# Mutating a minibinder against a Spy/CpxP chaperone

A phenylalanine near the target's N terminus stands out in a site rich in arginine and methionine. The target is a Spy/CpxP family protein refolding chaperone from *Thiohalophilus* sp., and the binder has 91 residues and four helices. All structures and binding effects here come from computation, not measurement.

Target: MKMKQFIVTTVMTSGLLAGASTPALADNGDLCNKGGKHAAYKDHKRGARPMQRLMEKLDMEQAQREQVEKIVTSRHDAMQEQRQAMRDIREKLRQIVTSDEYDAAKVKQLAEQKARLAGEMTLQRTRMMHNIYQQLTPEQQKKLQAMRGQHRHHKS

Starting binder: SDEDLEDFAEDIVSYAPDFSDEDKKDLYRQILEQIARLKRQGLSNRQVMEIIMEAGREYIIENAEDEDDVDDINEAFDDMEFIYSFIFADE

Predicted starting complex, target first:
Amino acid sequence: MKMKQFIVTTVMTSGLLAGASTPALADNGDLCNKGGKHAAYKDHKRGARPMQRLMEKLDMEQAQREQVEKIVTSRHDAMQEQRQAMRDIREKLRQIVTSDEYDAAKVKQLAEQKARLAGEMTLQRTRMMHNIYQQLTPEQQKKLQAMRGQHRHHKS
Amino acid sequence: SDEDLEDFAEDIVSYAPDFSDEDKKDLYRQILEQIARLKRQGLSNRQVMEIIMEAGREYIIENAEDEDDVDDINEAFDDMEFIYSFIFADE
Repeated sequence: MKMKQFIVTTVMTSGLLAGASTPALADNGDLCNKGGKHAAYKDHKRGARPMQRLMEKLDMEQAQREQVEKIVTSRHDAMQEQRQAMRDIREKLRQIVTSDEYDAAKVKQLAEQKARLAGEMTLQRTRMMHNIYQQLTPEQQKKLQAMRGQHRHHKS
Repeated sequence: SDEDLEDFAEDIVSYAPDFSDEDKKDLYRQILEQIARLKRQGLSNRQVMEIIMEAGREYIIENAEDEDDVDDINEAFDDMEFIYSFIFADE
């Protein structure tokens, strides 16, 4: 595997020209020279998942956390067939790309199947998040909605 | 919090399916360096999370050896985006 540098182009609007202010486009290796010791990856401490962090901030009890883990696990099991179907569609599209003739009708059919499958996966993810929400007490739900108050800030 | 940003960086790295342990360690270090850079520019933790989330998604997809992993990666990042939007909402 070839390791590319992770460089972030800022898109700040406060007087900053993102394209002109992206020294990261210069691919300066100096950023890599600092990090080895204090930036060591903590792979043995992978116990903290994003959902577990949210549950901690909401002060969820152990029984609630266990229910959330069951819901998450059930989604992963249920989506296995959908993941395989998506891989099969992608493989068929790759075969058309390298074939002697471009079957435009087949590409359209596969693209439509892929879109429907992606929509079904979105529905399942949304249902899972709603089921998790339903495990919360009214006080926890209120706290979560207050945390989501970013809808009151304009997203322009 | 700054600890939440470190956990966020760790979670991004965990979704790099073809990376060796050494490559994961290097990516984690680089993400933390970019987070620190953005914070020095005065960005909030939420703004930093939003920028790093999308850069991390693109980076991991570009470096995935198996294109079949792309949908799994996007699903993982969609889940992370939803959850971390609450964690950093007031930060």

Initially, binder helices 2 and 3 surround that phenylalanine, Phe6. Helix 1 pairs with target Arg53 and Lys57, while helix 4 meets a row of arginines and a nonpolar patch. Each trial mutates the reference, meaning the best binder so far.

## Lysine 24 to valine

Q: What does a short nonpolar side chain do here in helix 2?

A: By the model, binding is about equally likely. Lysine rests against target Tyr41, whereas valine meets His38 in a shifted pose, exchanging one ring for another. Lysine stays.

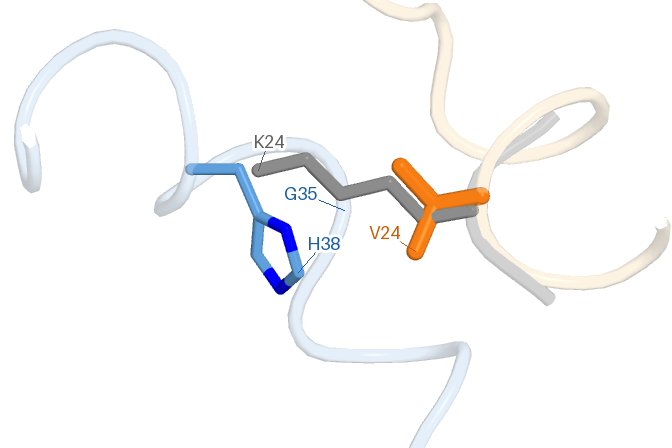
Lysine 24 (gray, overlaid on the new pose) to valine (orange), with target Gly35 and His38 (blue). Here and below, any dashes link polar atoms that lie close in one sampled model; the text goes by what most predictions agree on, which may be fewer bonds.

## Phenylalanine 82 to methionine

Q: How does a flexible chain compare with a ring in helix 4?

A: The model rates them about alike. Both contact target Met129, suggesting that this spot does not require an aromatic ring. The reference stands.

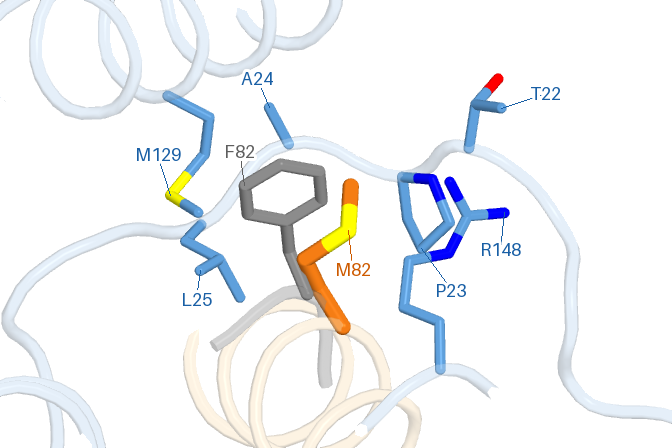
Phenylalanine 82 to methionine, with target Met129 and Arg148.

## Valine 70 to isoleucine, alanine 89 to proline

Q: What follows from added bulk in helix 4 and a stiffer tail?

A: The model finds binding more likely, and both mutations are kept. Neither residue at 70 steadily contacts the target, and Pro89 only grazes target Met147, where alanine packed. Binder Met80 gains target Pro50, so the shifted pose may explain more than either mutation's own contacts.

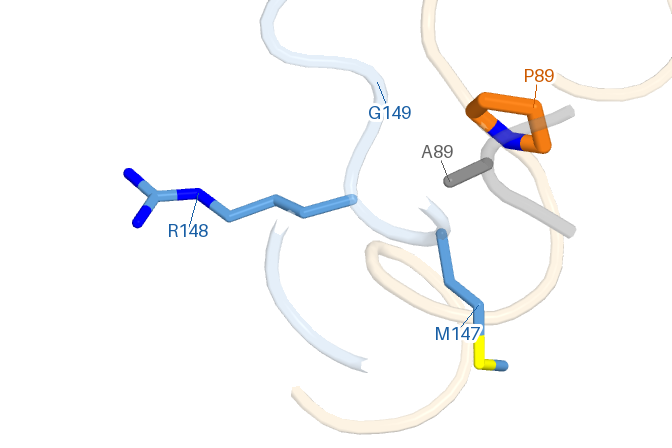
Alanine 89 to proline, with target Met147, Arg148 and Gly149.

## Leucine 27 to phenylalanine, isoleucine 87 to tryptophan

Q: What if two interface residues become aromatic?

A: Binding becomes less likely, by the model, and both are dropped. Binder Leu27 lay against target Phe6, and binder Ile87 against target Lys57. The variant cannot be placed reliably, so crowding by either ring is only a guess.

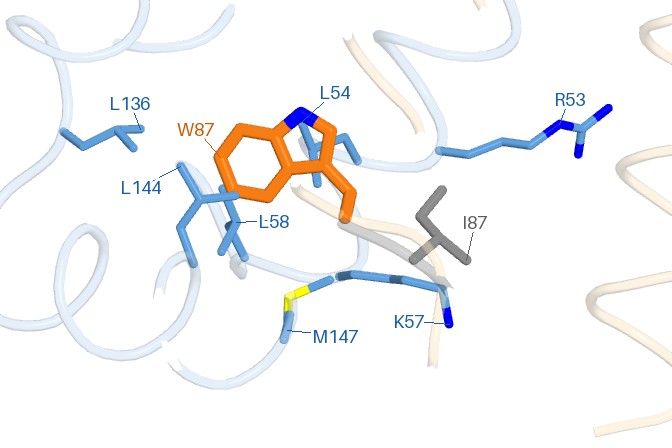
Isoleucine 87 to tryptophan, overlaid on the earlier pose, with target Leu54 and Lys57.

## Isoleucine 83 to leucine

Q: Does the position of a branch matter in helix 4?

A: Yes, the model finds leucine less likely to bind. It keeps target Pro50 and Met51 but loses Leu54 and Met129. The two residues are isomers, so this patch probably selects for shape. Isoleucine stays.

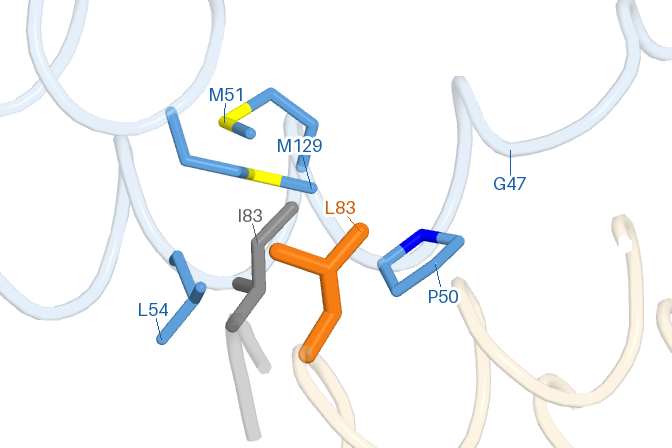
Isoleucine 83 to leucine, with target Pro50, Met51, Leu54 and Met129.

## Glutamine 30 to leucine, glutamate 65 to aspartate

Q: What comes of a greasier helix 2 and a shorter loop acid?

A: The modelled chance of binding hardly moves, and neither is kept. Leu30 adds target Met3 and Ile7 to glutamine's Phe6 contact, but binder Leu27 loses Phe6, perhaps cancelling the gain. Neither acid at 65 holds a target contact.

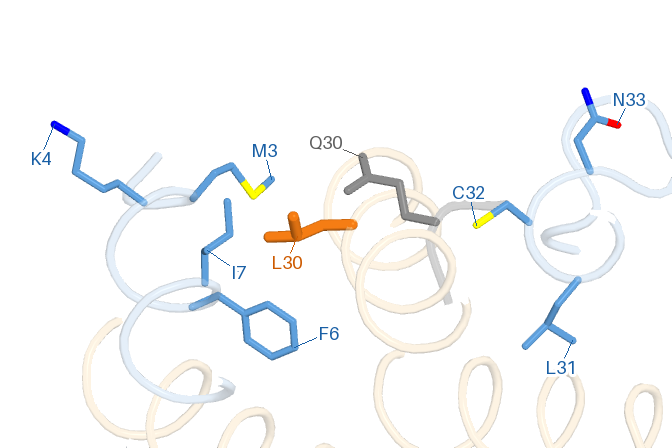
Glutamine 30 to leucine, with target Met3, Phe6 and Ile7.

## Aspartate 7 to asparagine, tyrosine 15 to leucine

Q: What if helix 1 sheds a charge and a ring?

A: This design is more likely to bind, by the model, and becomes the reference. Asn7 replaces a salt bridge to target Arg53 with a hydrogen bond. Leu15 still lies against target Arg46 but lacks tyrosine's hydrogen bond to the target's Gly47 backbone. Binder Tyr59 picks up target Met3. These contacts do not clearly explain the gain.

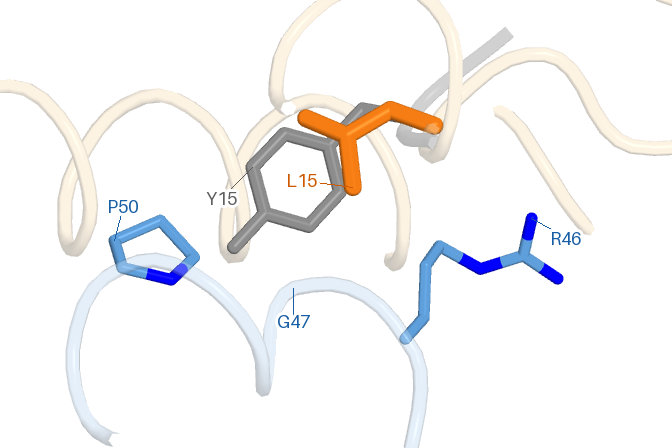
Tyrosine 15 to leucine, with target Arg46 and Gly47.

## Phenylalanine 86 to tryptophan

Q: How does a larger ring fare late in helix 4?

A: It is about as likely to bind in the model. Tryptophan retains target Leu144 and Arg148 and adds Leu54 and Met129, so wider contact need not mean improvement. Phenylalanine remains.

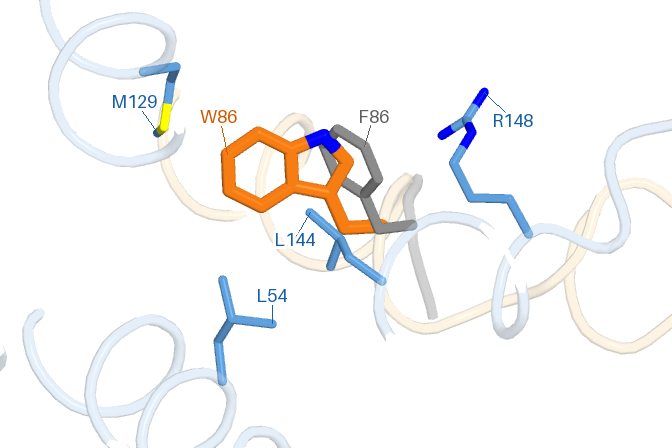
Phenylalanine 86 to tryptophan, with target Leu54, Met129, Leu144 and Arg148.

## Serine 14 to aspartate

Q: What does another acid do in helix 1?

A: It makes binding more likely, by the model, and is carried forward. Serine only brushed target Arg49, whereas aspartate settles against it. Opposite charges plausibly help, although no salt bridge is seen.

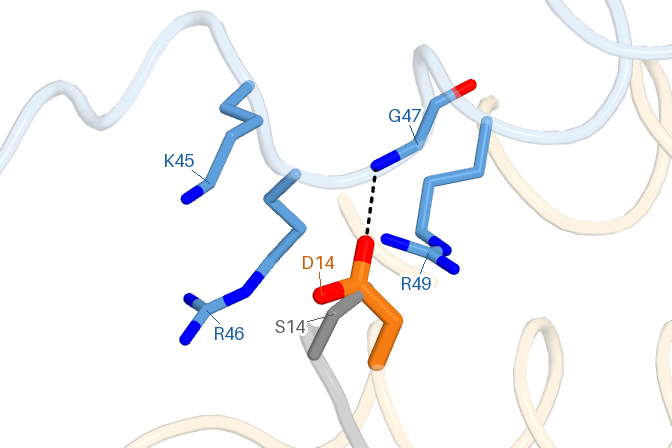
Serine 14 to aspartate, with target Lys45, Arg46 and Arg49.

## Aspartate 71 to glutamate, phenylalanine 82 to methionine

Q: What happens when a longer acid accompanies methionine in helix 4?

A: The modelled likelihood of binding rises, and both enter the reference. Glu71 keeps target Met86 and the Arg90 salt bridge while reaching Arg87. Met82 touches target Arg125 as well as Met129. Methionine alone changed little earlier, which hints at glutamate's reach, but that was in a different background.

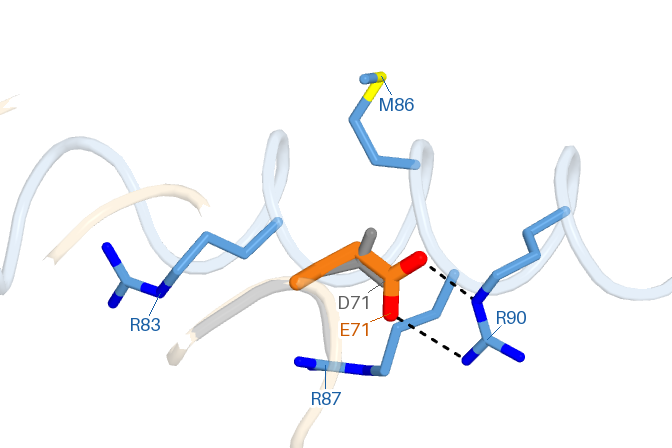
Aspartate 71 to glutamate, overlaid on the new pose, with target Met86, Arg87 and Arg90.

## Glutamate 65 to lysine, glutamate 67 to proline, glutamate 91 to aspartate

Q: What is the effect of replacing three glutamates?

A: The model judges binding more likely, and all three are kept. Pro67, early in helix 4, preserves a backbone hydrogen bond to target Arg90. It gives up a salt bridge to target Arg94 but removes a negative charge near target Glu91, possibly easing repulsion. In the binder's loops, Lys65 just skims target Met1, and position 91 still lacks a steady partner.

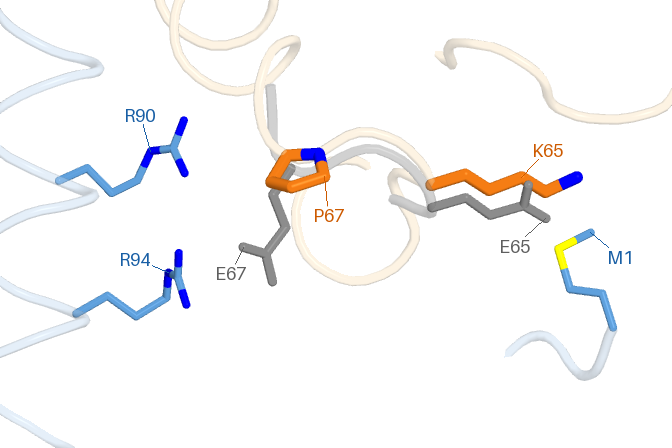
Glutamate 67 to proline and glutamate 65 to lysine, with target Met1, Arg90 and Arg94.

## Lysine 25 to arginine, phenylalanine 86 to tyrosine

Q: What do a different base and an added hydroxyl bring?

A: Binding is about as likely as before, by the model. In helix 2, Arg25 loses lysine's contact with target Cys32, while Tyr86 meets the same target residues as phenylalanine. Neither is adopted.

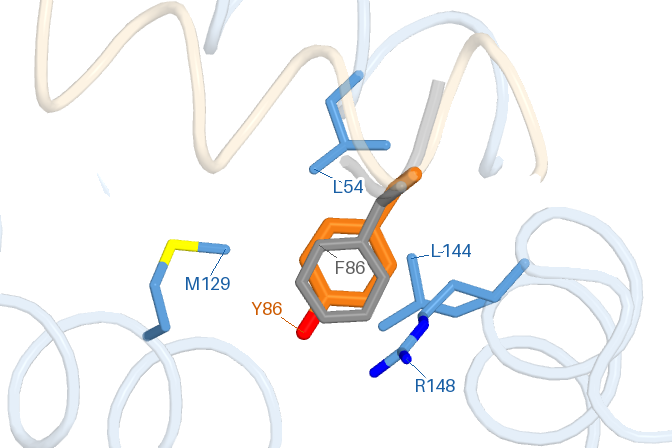
Phenylalanine 86 to tyrosine, with target Met129, Leu144 and Arg148.

## Phenylalanine 19 to tryptophan, arginine 29 to leucine

Q: What about a bigger loop ring and one less charge in helix 2?

A: The model sees little difference, so the reference holds. Either ring rests on target Met3, and neither residue at 29 steadily engages the target.

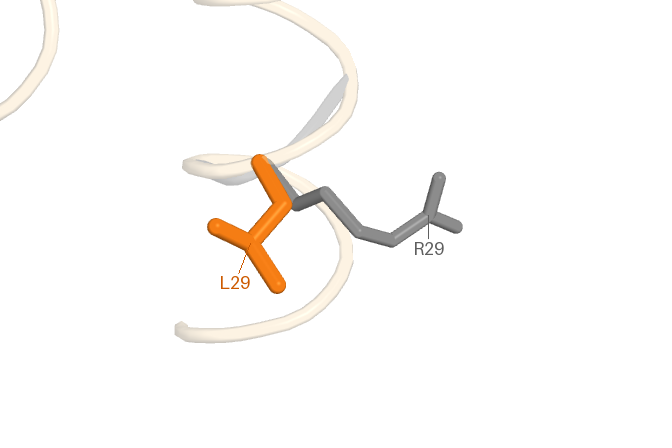
Arginine 29 to leucine, overlaid on the new pose, with no target residue near enough to draw.

## Leucine 15 to isoleucine

Q: Does moving a branch matter in helix 1?

A: Predicted binding is essentially unchanged. Both isomers lie against target Arg46. Isoleucine adds a backbone hydrogen bond to that arginine without evident benefit, so leucine stays.

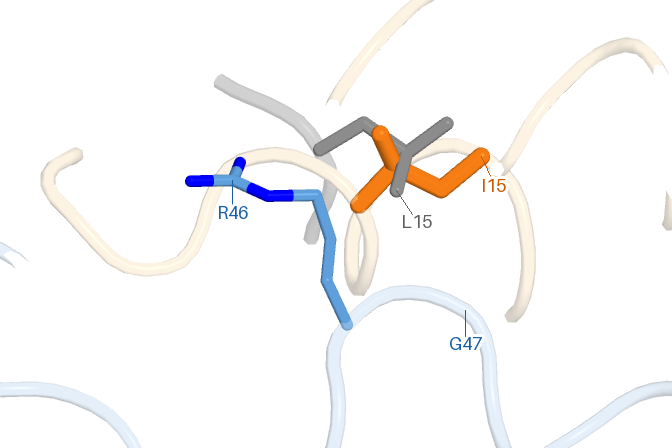
Leucine 15 to isoleucine, with target Arg46 and Gly47.

## Arginine 29 to tyrosine

Q: How does an aromatic ring fare here in helix 2?

A: It leaves the modelled chance of binding about level. Arginine had no lasting contact, and tyrosine only grazes target Leu25 and Asp30, probably too lightly to matter. Arginine remains.

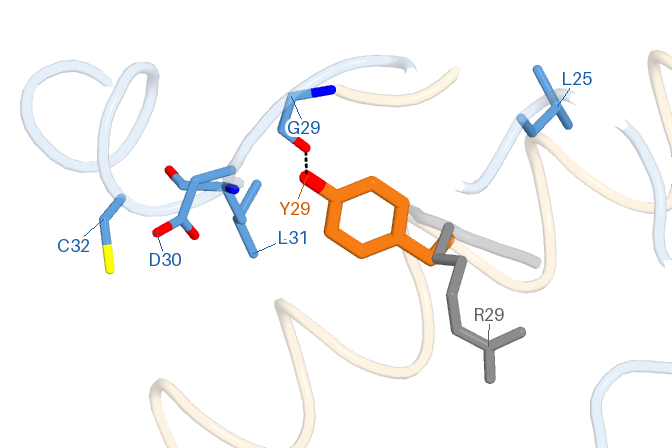
Arginine 29 to tyrosine, with target Leu25 and Asp30.

## Glycine 56 to tryptophan, glutamate 71 to aspartate

Q: What if helix 3 gains bulk while a helix 4 acid shortens?

A: The design is far less likely to bind, by the model, and is discarded. Asp71 keeps the salt bridge to target Arg90 but loses Met86 and Arg87. Glycine sat just within reach of target Phe6, whereas tryptophan finds no steady partner, and other binder contacts with target Met3 and Phe6 disappear. The ring may disturb helix packing, but its effect is not isolated.

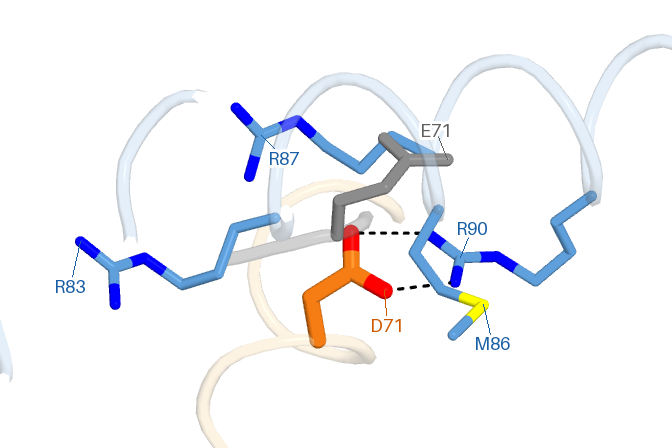
Glutamate 71 to aspartate, with target Met86, Arg87 and Arg90.

## Glutamate 62 to leucine, aspartate 68 to leucine

Q: What happens when acids in helices 3 and 4 turn nonpolar?

A: The model rates binding less likely, and both acids stay. Leu62 loses the salt bridge to target Lys4. Leu68 still touches target Arg87, but without the backbone hydrogen bond. These basic partners probably prefer acidic neighbours.

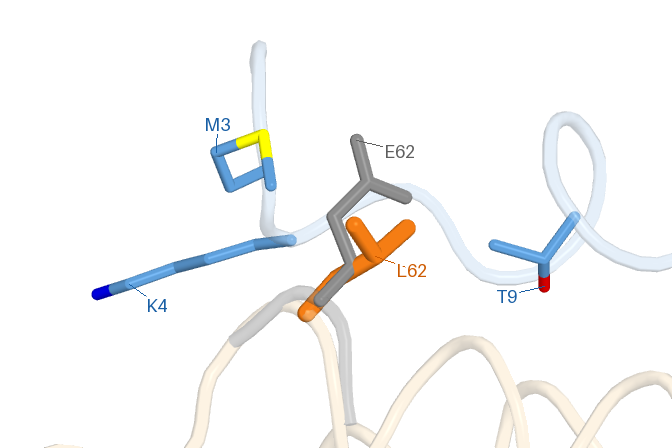
Glutamate 62 to leucine, with target Met3, Lys4 and Thr9.

## Glutamate 10 to tyrosine, aspartate 68 to leucine, tyrosine 84 to arginine

Q: What follows from making helices 1 and 4 less negative?

A: Binding is far less likely in the model, and none is kept. Binder Glu10 had bridged target Lys37 and Arg53, while binder Asp68 and Tyr84 met target Arg87 and Pro50, respectively. Poorer charge matching is plausible, but the variant yields no trustworthy pose to check.

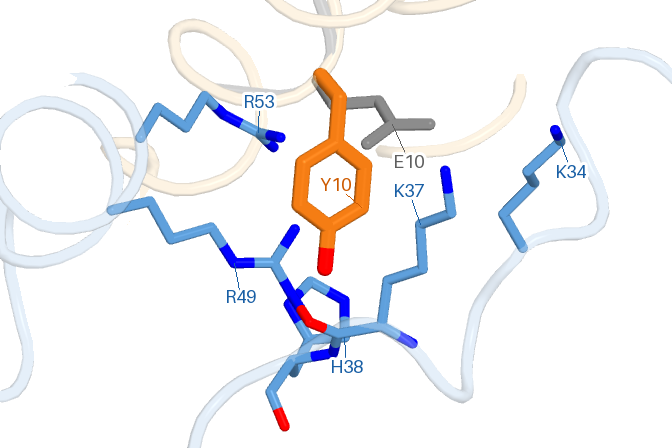
Glutamate 10 to tyrosine, overlaid on the earlier pose, with target Lys37 and Arg53.

## What this target wants

The best design is the reference that acquired Lys65, Pro67 and Asp91. It also carries Asn7, Asp14, Leu15, Ile70, Glu71, Met82 and Pro89. By the model, it is far more likely to bind than the start, and its interface is confidently predicted.

Final binder: SDEDLENFAEDIVDLAPDFSDEDKKDLYRQILEQIARLKRQGLSNRQVMEIIMEAGREYIIENAKDPDDIEDINEAFDDMEMIYSFIFPDD

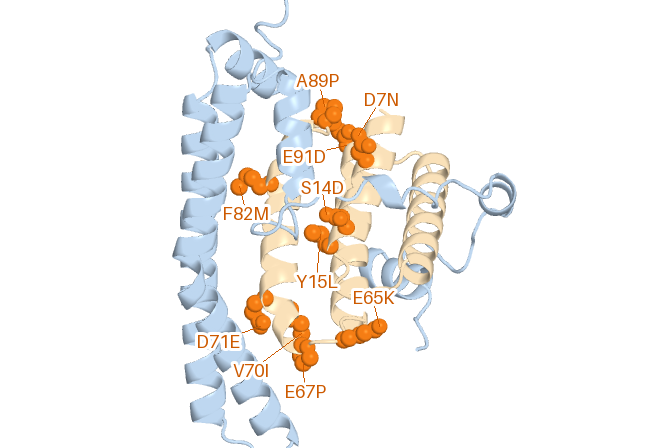
The final complex, with the target pale blue, the binder pale orange and mutated side chains as orange spheres.

The predictions favor acids facing the target's basic residues. Binder Glu10, Asp11 and Asp14 meet the target's Lys37, Arg49 and Arg53 group, and binder Glu62 pairs with target Lys4. Along helix 4, Glu71, Asp72, Glu75, Asp78 and Asp79 engage target Arg75, Arg83, Arg87, Arg90 and Arg125. Binder positions 7 and 67 can do without their charge.

They also favor well-fitted nonpolar side chains. Binder Leu27, Ile31, Ile52, Ala55 and Tyr59 surround target Phe6. Binder position 83 prefers isoleucine to leucine against target Pro50, Met51, Leu54 and Met129, while binder position 86 accepts phenylalanine, tyrosine or tryptophan.

The predictions caution against bulky rings at binder positions 27, 56 and 87, removing the acids at 10, 62 and 68, shortening Glu71, and placing arginine at 84, although each of these was tried only in combination.